Student: A loop phenylalanine on the toxin YafO, from Pasteurellaceae, meets both helices of an 85-residue minibinder.

The target is: MPAKFTFLPILTNIPYIDRLAVGLALHHDTGKYPDFLGHSGGFEQNAKASDSQLHKIHIALYQNDWTLRTWQKRSGYTRTCDNFVIYVRHFFFDDCFQIIDILTPDAHKTLDSRISHYIELAEQFHALNQQEMSVIDFYTSSHQISKTITLTR

The starting binder is: MEDLEELLEEIEEEYDEAWFKIRREFRATMKRLKSEILQEHEETGDDEIFIELLAALVEINDVFTDLYKAGRRELEEALEEAKKQ

Folding the sequences together gives this model.
Amino acid sequence: MPAKFTFLPILTNIPYIDRLAVGLALHHDTGKYPDFLGHSGGFEQNAKASDSQLHKIHIALYQNDWTLRTWQKRSGYTRTCDNFVIYVRHFFFDDCFQIIDILTPDAHKTLDSRISHYIELAEQFHALNQQEMSVIDFYTSSHQISKTITLTR
Amino acid sequence: MEDLEELLEEIEEEYDEAWFKIRREFRATMKRLKSEILQEHEETGDDEIFIELLAALVEINDVFTDLYKAGRRELEEALEEAKKQ
């Protein structure tokens, strides 16, 4: 089933949030990487975070990110930087995802202090019932924005 | 007073840990049942049974999530009331 992405209302004013949602949907549907996304991972070292279906993926946000040796001319699954998109996959409606934070700057240093908060937010998403899910506007890879996104390997 | 605050924190932690275990088992079961229903549908092509079983799982999930929310709300109200003492 095609991936569907929404985001927390607090993120609505981030200028690139719509493009990010579509980019993540493209990534999940195709296995390819939008050029602004990189290496992804879970929270395997934290049982509660893993059980909450939290995910993280690297994102290039600043001019300097694009020129990093760990980013430039790398395939998506090897690109790294110090910013994360934090998002959750619903455990039952498993085509539904929610972006919960853009962790920047110094993402690697600050992640551990934020995990409990991210778990709490993820659990709120899991607690949505069918009716509550049905009124959410999701972004998919079929959105017009996808035409502007360069996919990489 | 400090003993009360510590007691209320301990109660909340125990409640949250108990719910973590319940949710983990519930979610694992629901995911397994959903997978079994999807596989049976692909093997048999029986749409009527598939729709009925999946609808039942959706209803069970709705009941569970509503119960969790209600319980959490009651805990928060009880803790807040206890702090007024």

What surrounds that ring?

Tutor: It is target F92, and binder M30, K34 and L57 gather around it. Elsewhere, binder R23 and R27 pair with target E123, and binder K69 with target E132. All structures and binding effects here are predicted by computation rather than measured in a laboratory.

Student: With that binder as the baseline, what do the swaps R23E and D62E do?

Tutor: Computed binding goes down sharply, and no reliable pose emerges. R23E puts an acid where arginine pairs with target E123, so repulsion is plausible. D62E also lengthens a side chain that hydrogen-bonds to the backbone of target Q130, so either could be responsible.

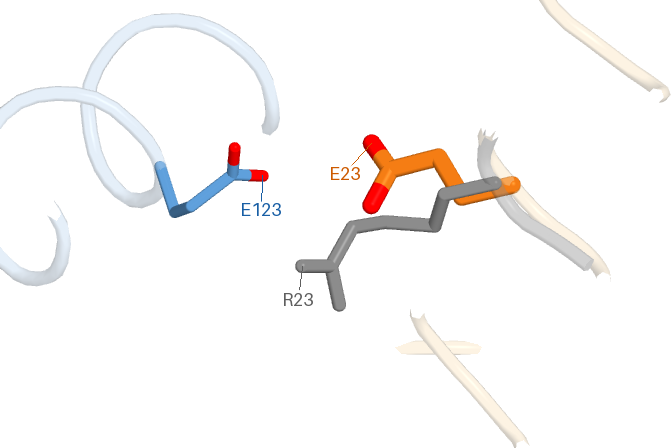
R23E is overlaid on the baseline pose near target E123, with the old side chain gray, the new orange and target residues blue. Each close-up shows one of several predicted models, with close polar atoms joined by dashes; the discussion ignores those that don't recur across predictions.

Student: What about F20D with T65Q?

Tutor: This candidate is a much better predicted binder and becomes the baseline. On helix 1, F20 lies against target K48 and D51, whereas D20 only grazes K48. An acid may suit that lysine better than a greasy ring does. On helix 2, Q65 keeps threonine's contact with target A127, which binder Y68 now touches too. Neither swap can take sole credit.

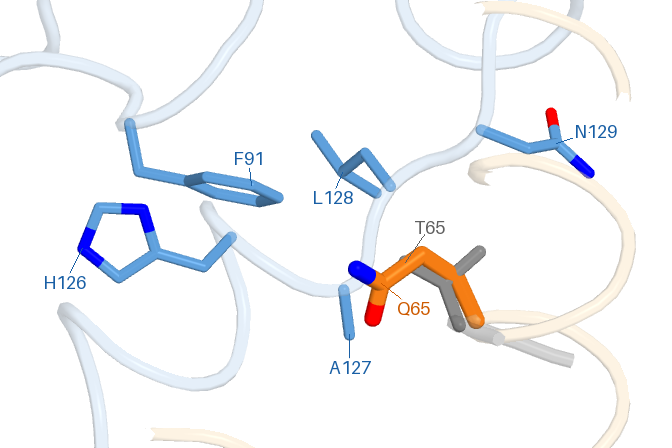
T65Q is shown with target F91, H126 and A127.

Student: And R23K, R24Q and F26I?

Tutor: Computed binding drops steeply, leaving the pose uncertain. In the baseline, both arginines form salt bridges, to target E123 and D51 respectively, and F26 rests against target F91. Disturbing these together may leave helix 1 poorly anchored.

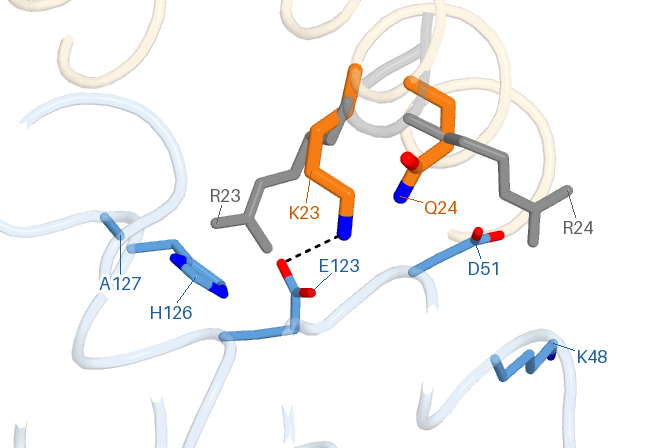
R23K and R24Q appear with target K48, D51 and E123.

Student: How do R23Y and K69F fare?

Tutor: They make a poorer predicted binder. Neutral rings cannot replace the salt bridges to target E123 and E132. The binder shifts, setting Y23 against target K48 and F69 against target E120 and E123.

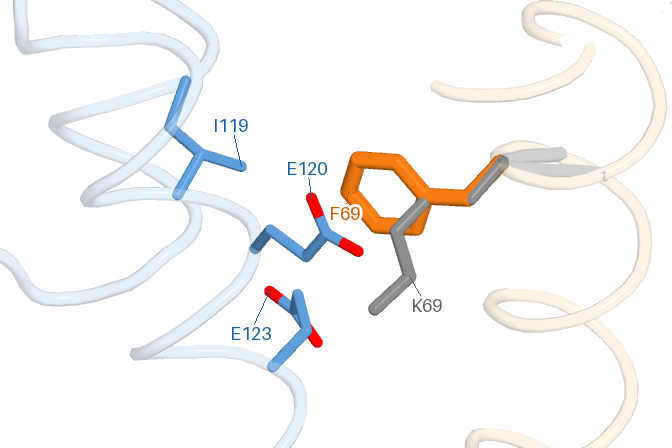
K69F is shown near target E120 and E123, with the old binder overlaid on the new pose.

Student: Suppose the swaps are R24Y, Y68F and K69A?

Tutor: Computed binding goes far down. Y24 merely brushes target D51, F68 leaves target A127, and A69 loses lysine's bonds to target E132 and the A127 backbone. Even the binder's unchanged R23 lets go of target E123. Lost charge pairing is a likely cause.

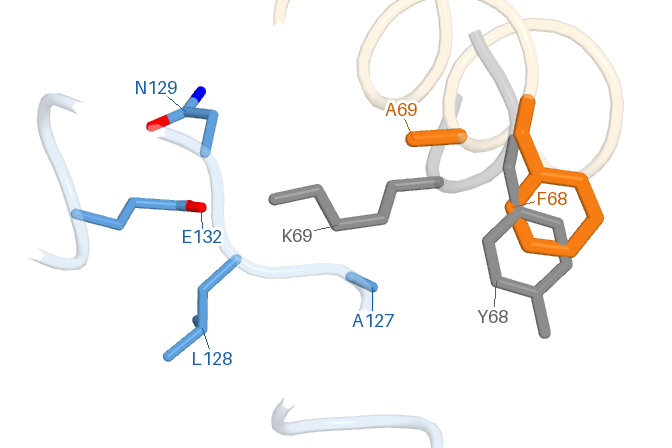
K69A and Y68F appear beside target A127 and E132.

Student: What happens with V58I, I60V and D66N?

Tutor: Computed binding goes up, and these swaps join the baseline. I58 sits against target F92 and Q130 as valine does, perhaps filling the space better with its extra carbon. N66 retains the hydrogen bond to target N129 while shedding a charge, and position 60 has no lasting target contact either way. The contacts don't single out a cause.

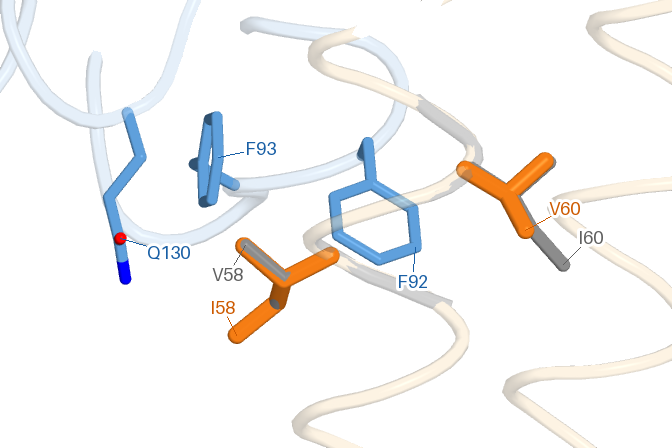
V58I and I60V are shown with target F92, F93 and Q130.

Student: And K34M together with I58V?

Tutor: That is a poorer predicted binder. M34 still touches target F92 but lacks the amine that bonds to its backbone and pairs with target D94. V58 keeps the same neighbours, though the smaller side chain may contribute to the loss.

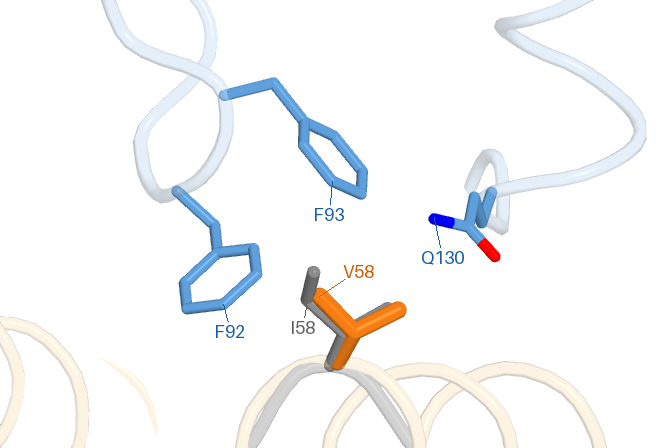
I58V appears beside target F92, F93 and Q130.

Student: What comes of K21P, R23K and R24K?

Tutor: Computed binding is about level, so the baseline stays. K23 keeps the salt bridge to target E123, without arginine's packing or backbone hydrogen bond. K24 turns a glancing contact with target D51 into a salt bridge. Position 21 stays off the target, and although proline often strains helices, no net cost shows.

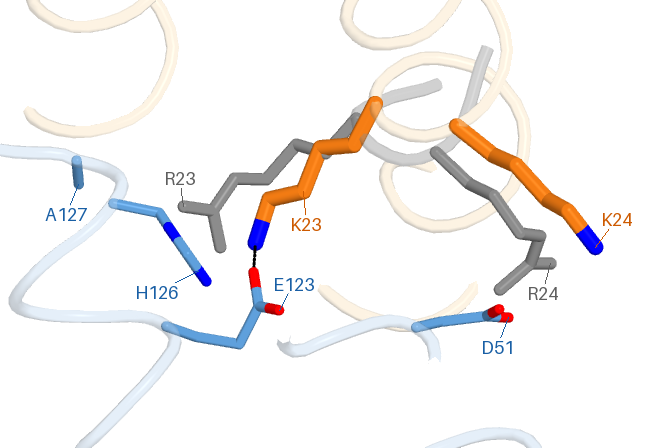
R23K and R24K are drawn with target D51 and E123.

Student: How about R23A, R24L and L57H?

Tutor: The candidate is a far poorer predicted binder, with no dependable pose. Alanine cannot pair with target E123, L24 removes a positive charge near target D51, and H57 brings polarity to leucine's place against target F92. The damage may be shared.

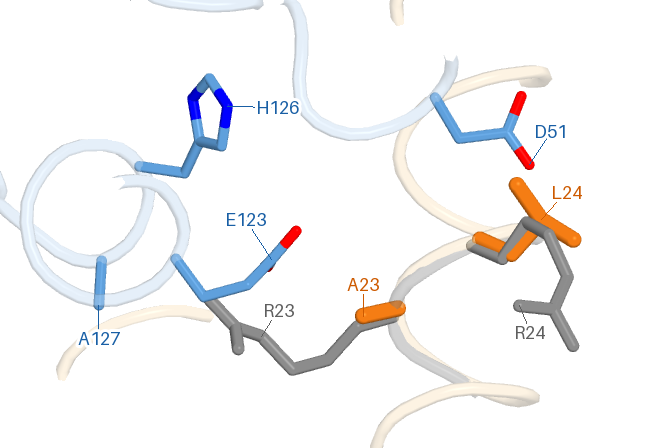
R23A and R24L are overlaid on the baseline pose near target D51 and E123.

Student: What do M30Y and D62L do?

Tutor: They send computed binding far down, and the binder cannot be placed with confidence. Tyrosine may crowd target F92 where flexible methionine fits, while leucine's side chain cannot make aspartate's hydrogen bond to the target's Q130 backbone.

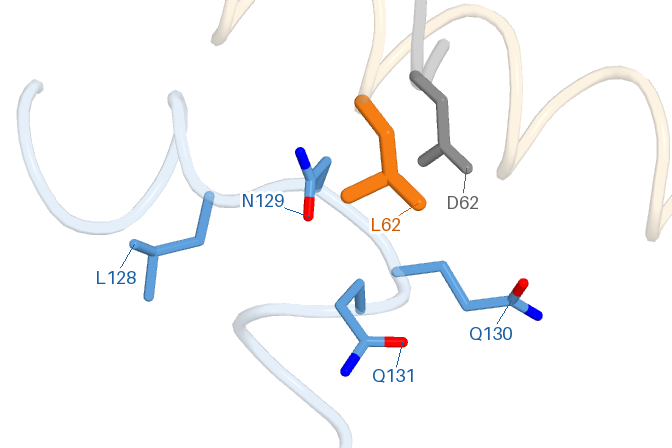
D62L is overlaid on the baseline pose beside target N129 and Q130.

Student: And R23K with L38F and E74K?

Tutor: Computed binding goes down. K23 again keeps only the salt bridge to target E123, and binder Y68 leaves target A127. Those changes also occur in the level K21P candidate, and positions 38 and 74 have no stable target contact, so the contacts don't explain this drop.

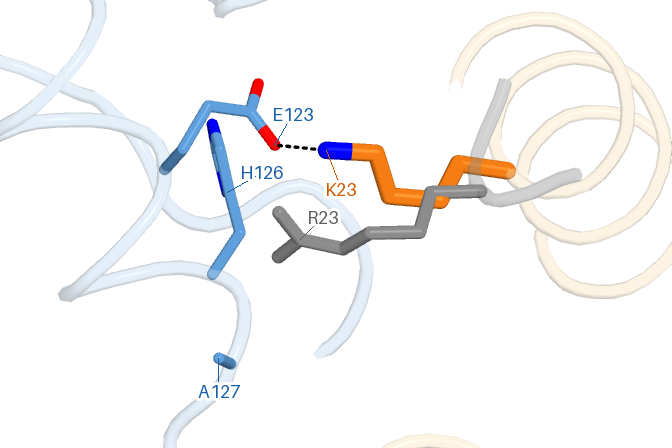
R23K is shown with target E123, H126 and A127.

Student: What about L33E and K69R?

Tutor: A poorer predicted binder results. R69 reproduces lysine's contacts with target A127 and E132, and position 33 stays off the interface. Glutamate there might disturb the binder's own packing, but that is conjecture.

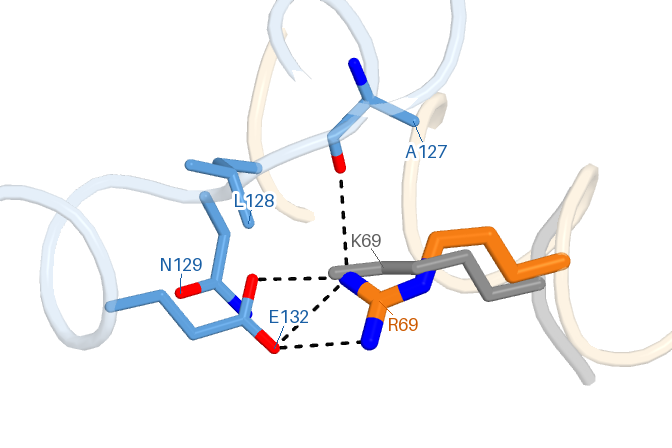
K69R appears with target A127 and E132.

Student: How does a candidate with R23T, M30F and Q65W do?

Tutor: Its computed binding falls a long way. W65 reaches beyond target A127 to F91 and H126, and F30 still meets target F92, but T23 hardly reaches target E123. Added aromatic contact apparently cannot make up for that salt bridge, and the bulk may carry its own cost.

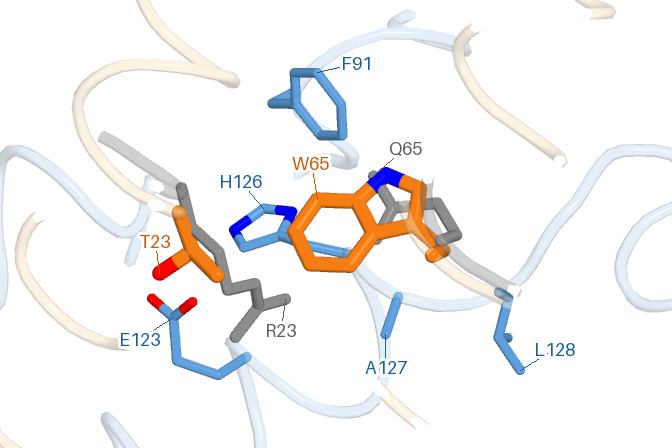
Q65W and R23T are drawn with target F91, E123, H126 and A127.

Student: And R23K with A55S?

Tutor: Computed binding is essentially unchanged, and the baseline stands. Position 55 makes no persistent target contact, while K23 holds the salt bridge to target E123. That suggests the charge matters more than arginine's additional contacts.

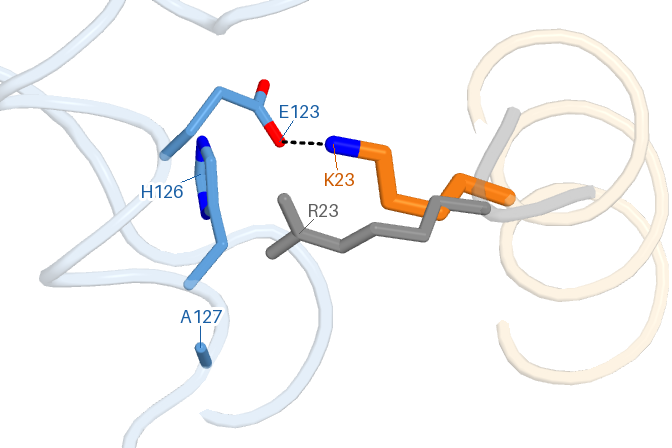
R23K appears beside target E123, H126 and A127.

Student: What follows from K31M, D62N and Q65K?

Tutor: A much poorer predicted binder, without a trustworthy pose. The baseline residues touch target F91, N129 and A127, respectively. Asparagine may be a weaker partner than aspartate for the target's Q130 backbone, but the swaps cannot be separated.

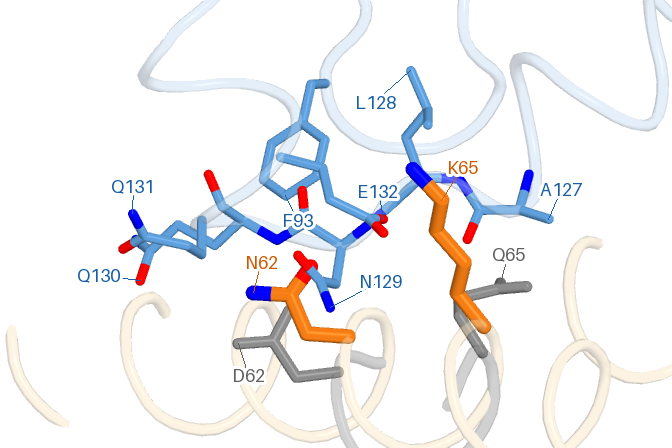
Q65K and D62N are overlaid on the baseline pose near target A127, N129 and Q130.

Student: And R23E paired with K69R?

Tutor: Computed binding goes down heavily. E23 abandons target E123, plausibly through repulsion, and just skims target K48. The pose shifts, R69 has no steady partner, and binder I58 and D62 lose their packing against target Q130 and N129.

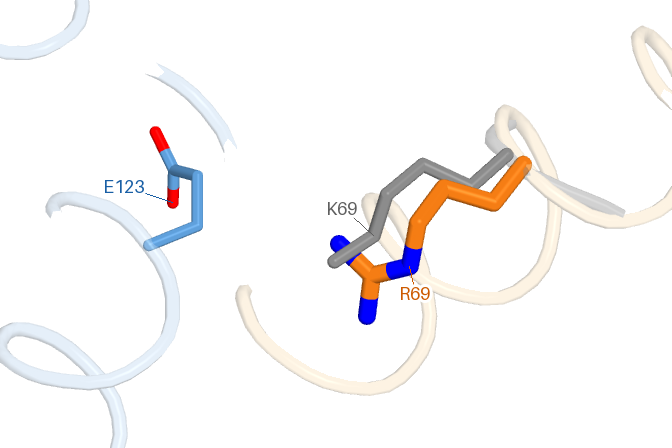
K69R is shown with target E123, with the old binder overlaid on the new pose.

Student: Which design comes out best overall?

Tutor: The one carrying F20D, V58I, I60V, T65Q and D66N. It is a far better predicted binder than the start, with a confidently modelled interface in which binder D20 forms a salt bridge with target K48.

Its sequence is: MEDLEELLEEIEEEYDEAWDKIRREFRATMKRLKSEILQEHEETGDDEIFIELLAALIEVNDVFQNLYKAGRRELEEALEEAKKQ

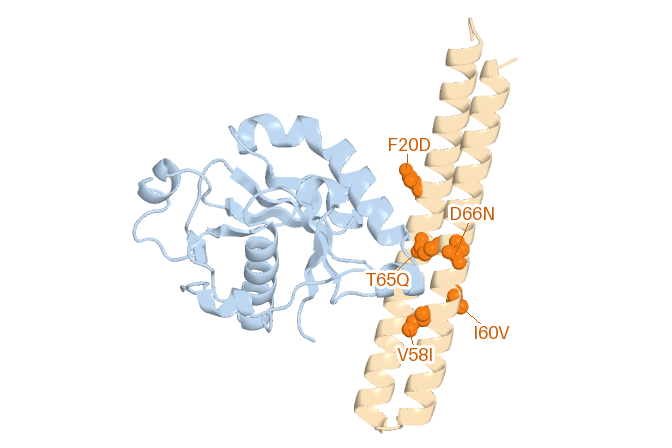
The whole final complex shows the target in pale blue, the binder in pale orange and side chains that differ from the start as orange spheres.

Student: So what does this target want from a binder?

Tutor: The predictions favor aliphatic side chains around target F92, supplied by binder M30, L57 and I58, with binder R27 and K31 lying against target F91. They favor positive charges facing the target's acids: arginine, or possibly lysine, at binder position 23 for E123, and lysines at 34 and 69 for D94 and E132. Binder D62 and N66 offer short polar side chains to target Q130 and N129, and the largest predicted gain comes with binder D20 and Q65 together.

They disfavor losing the positive charge at 23, replacing D62, and trading salt bridges for aromatic bulk. Every candidate combines swaps, so these are patterns across designs, and the worth of any single residue remains an inference.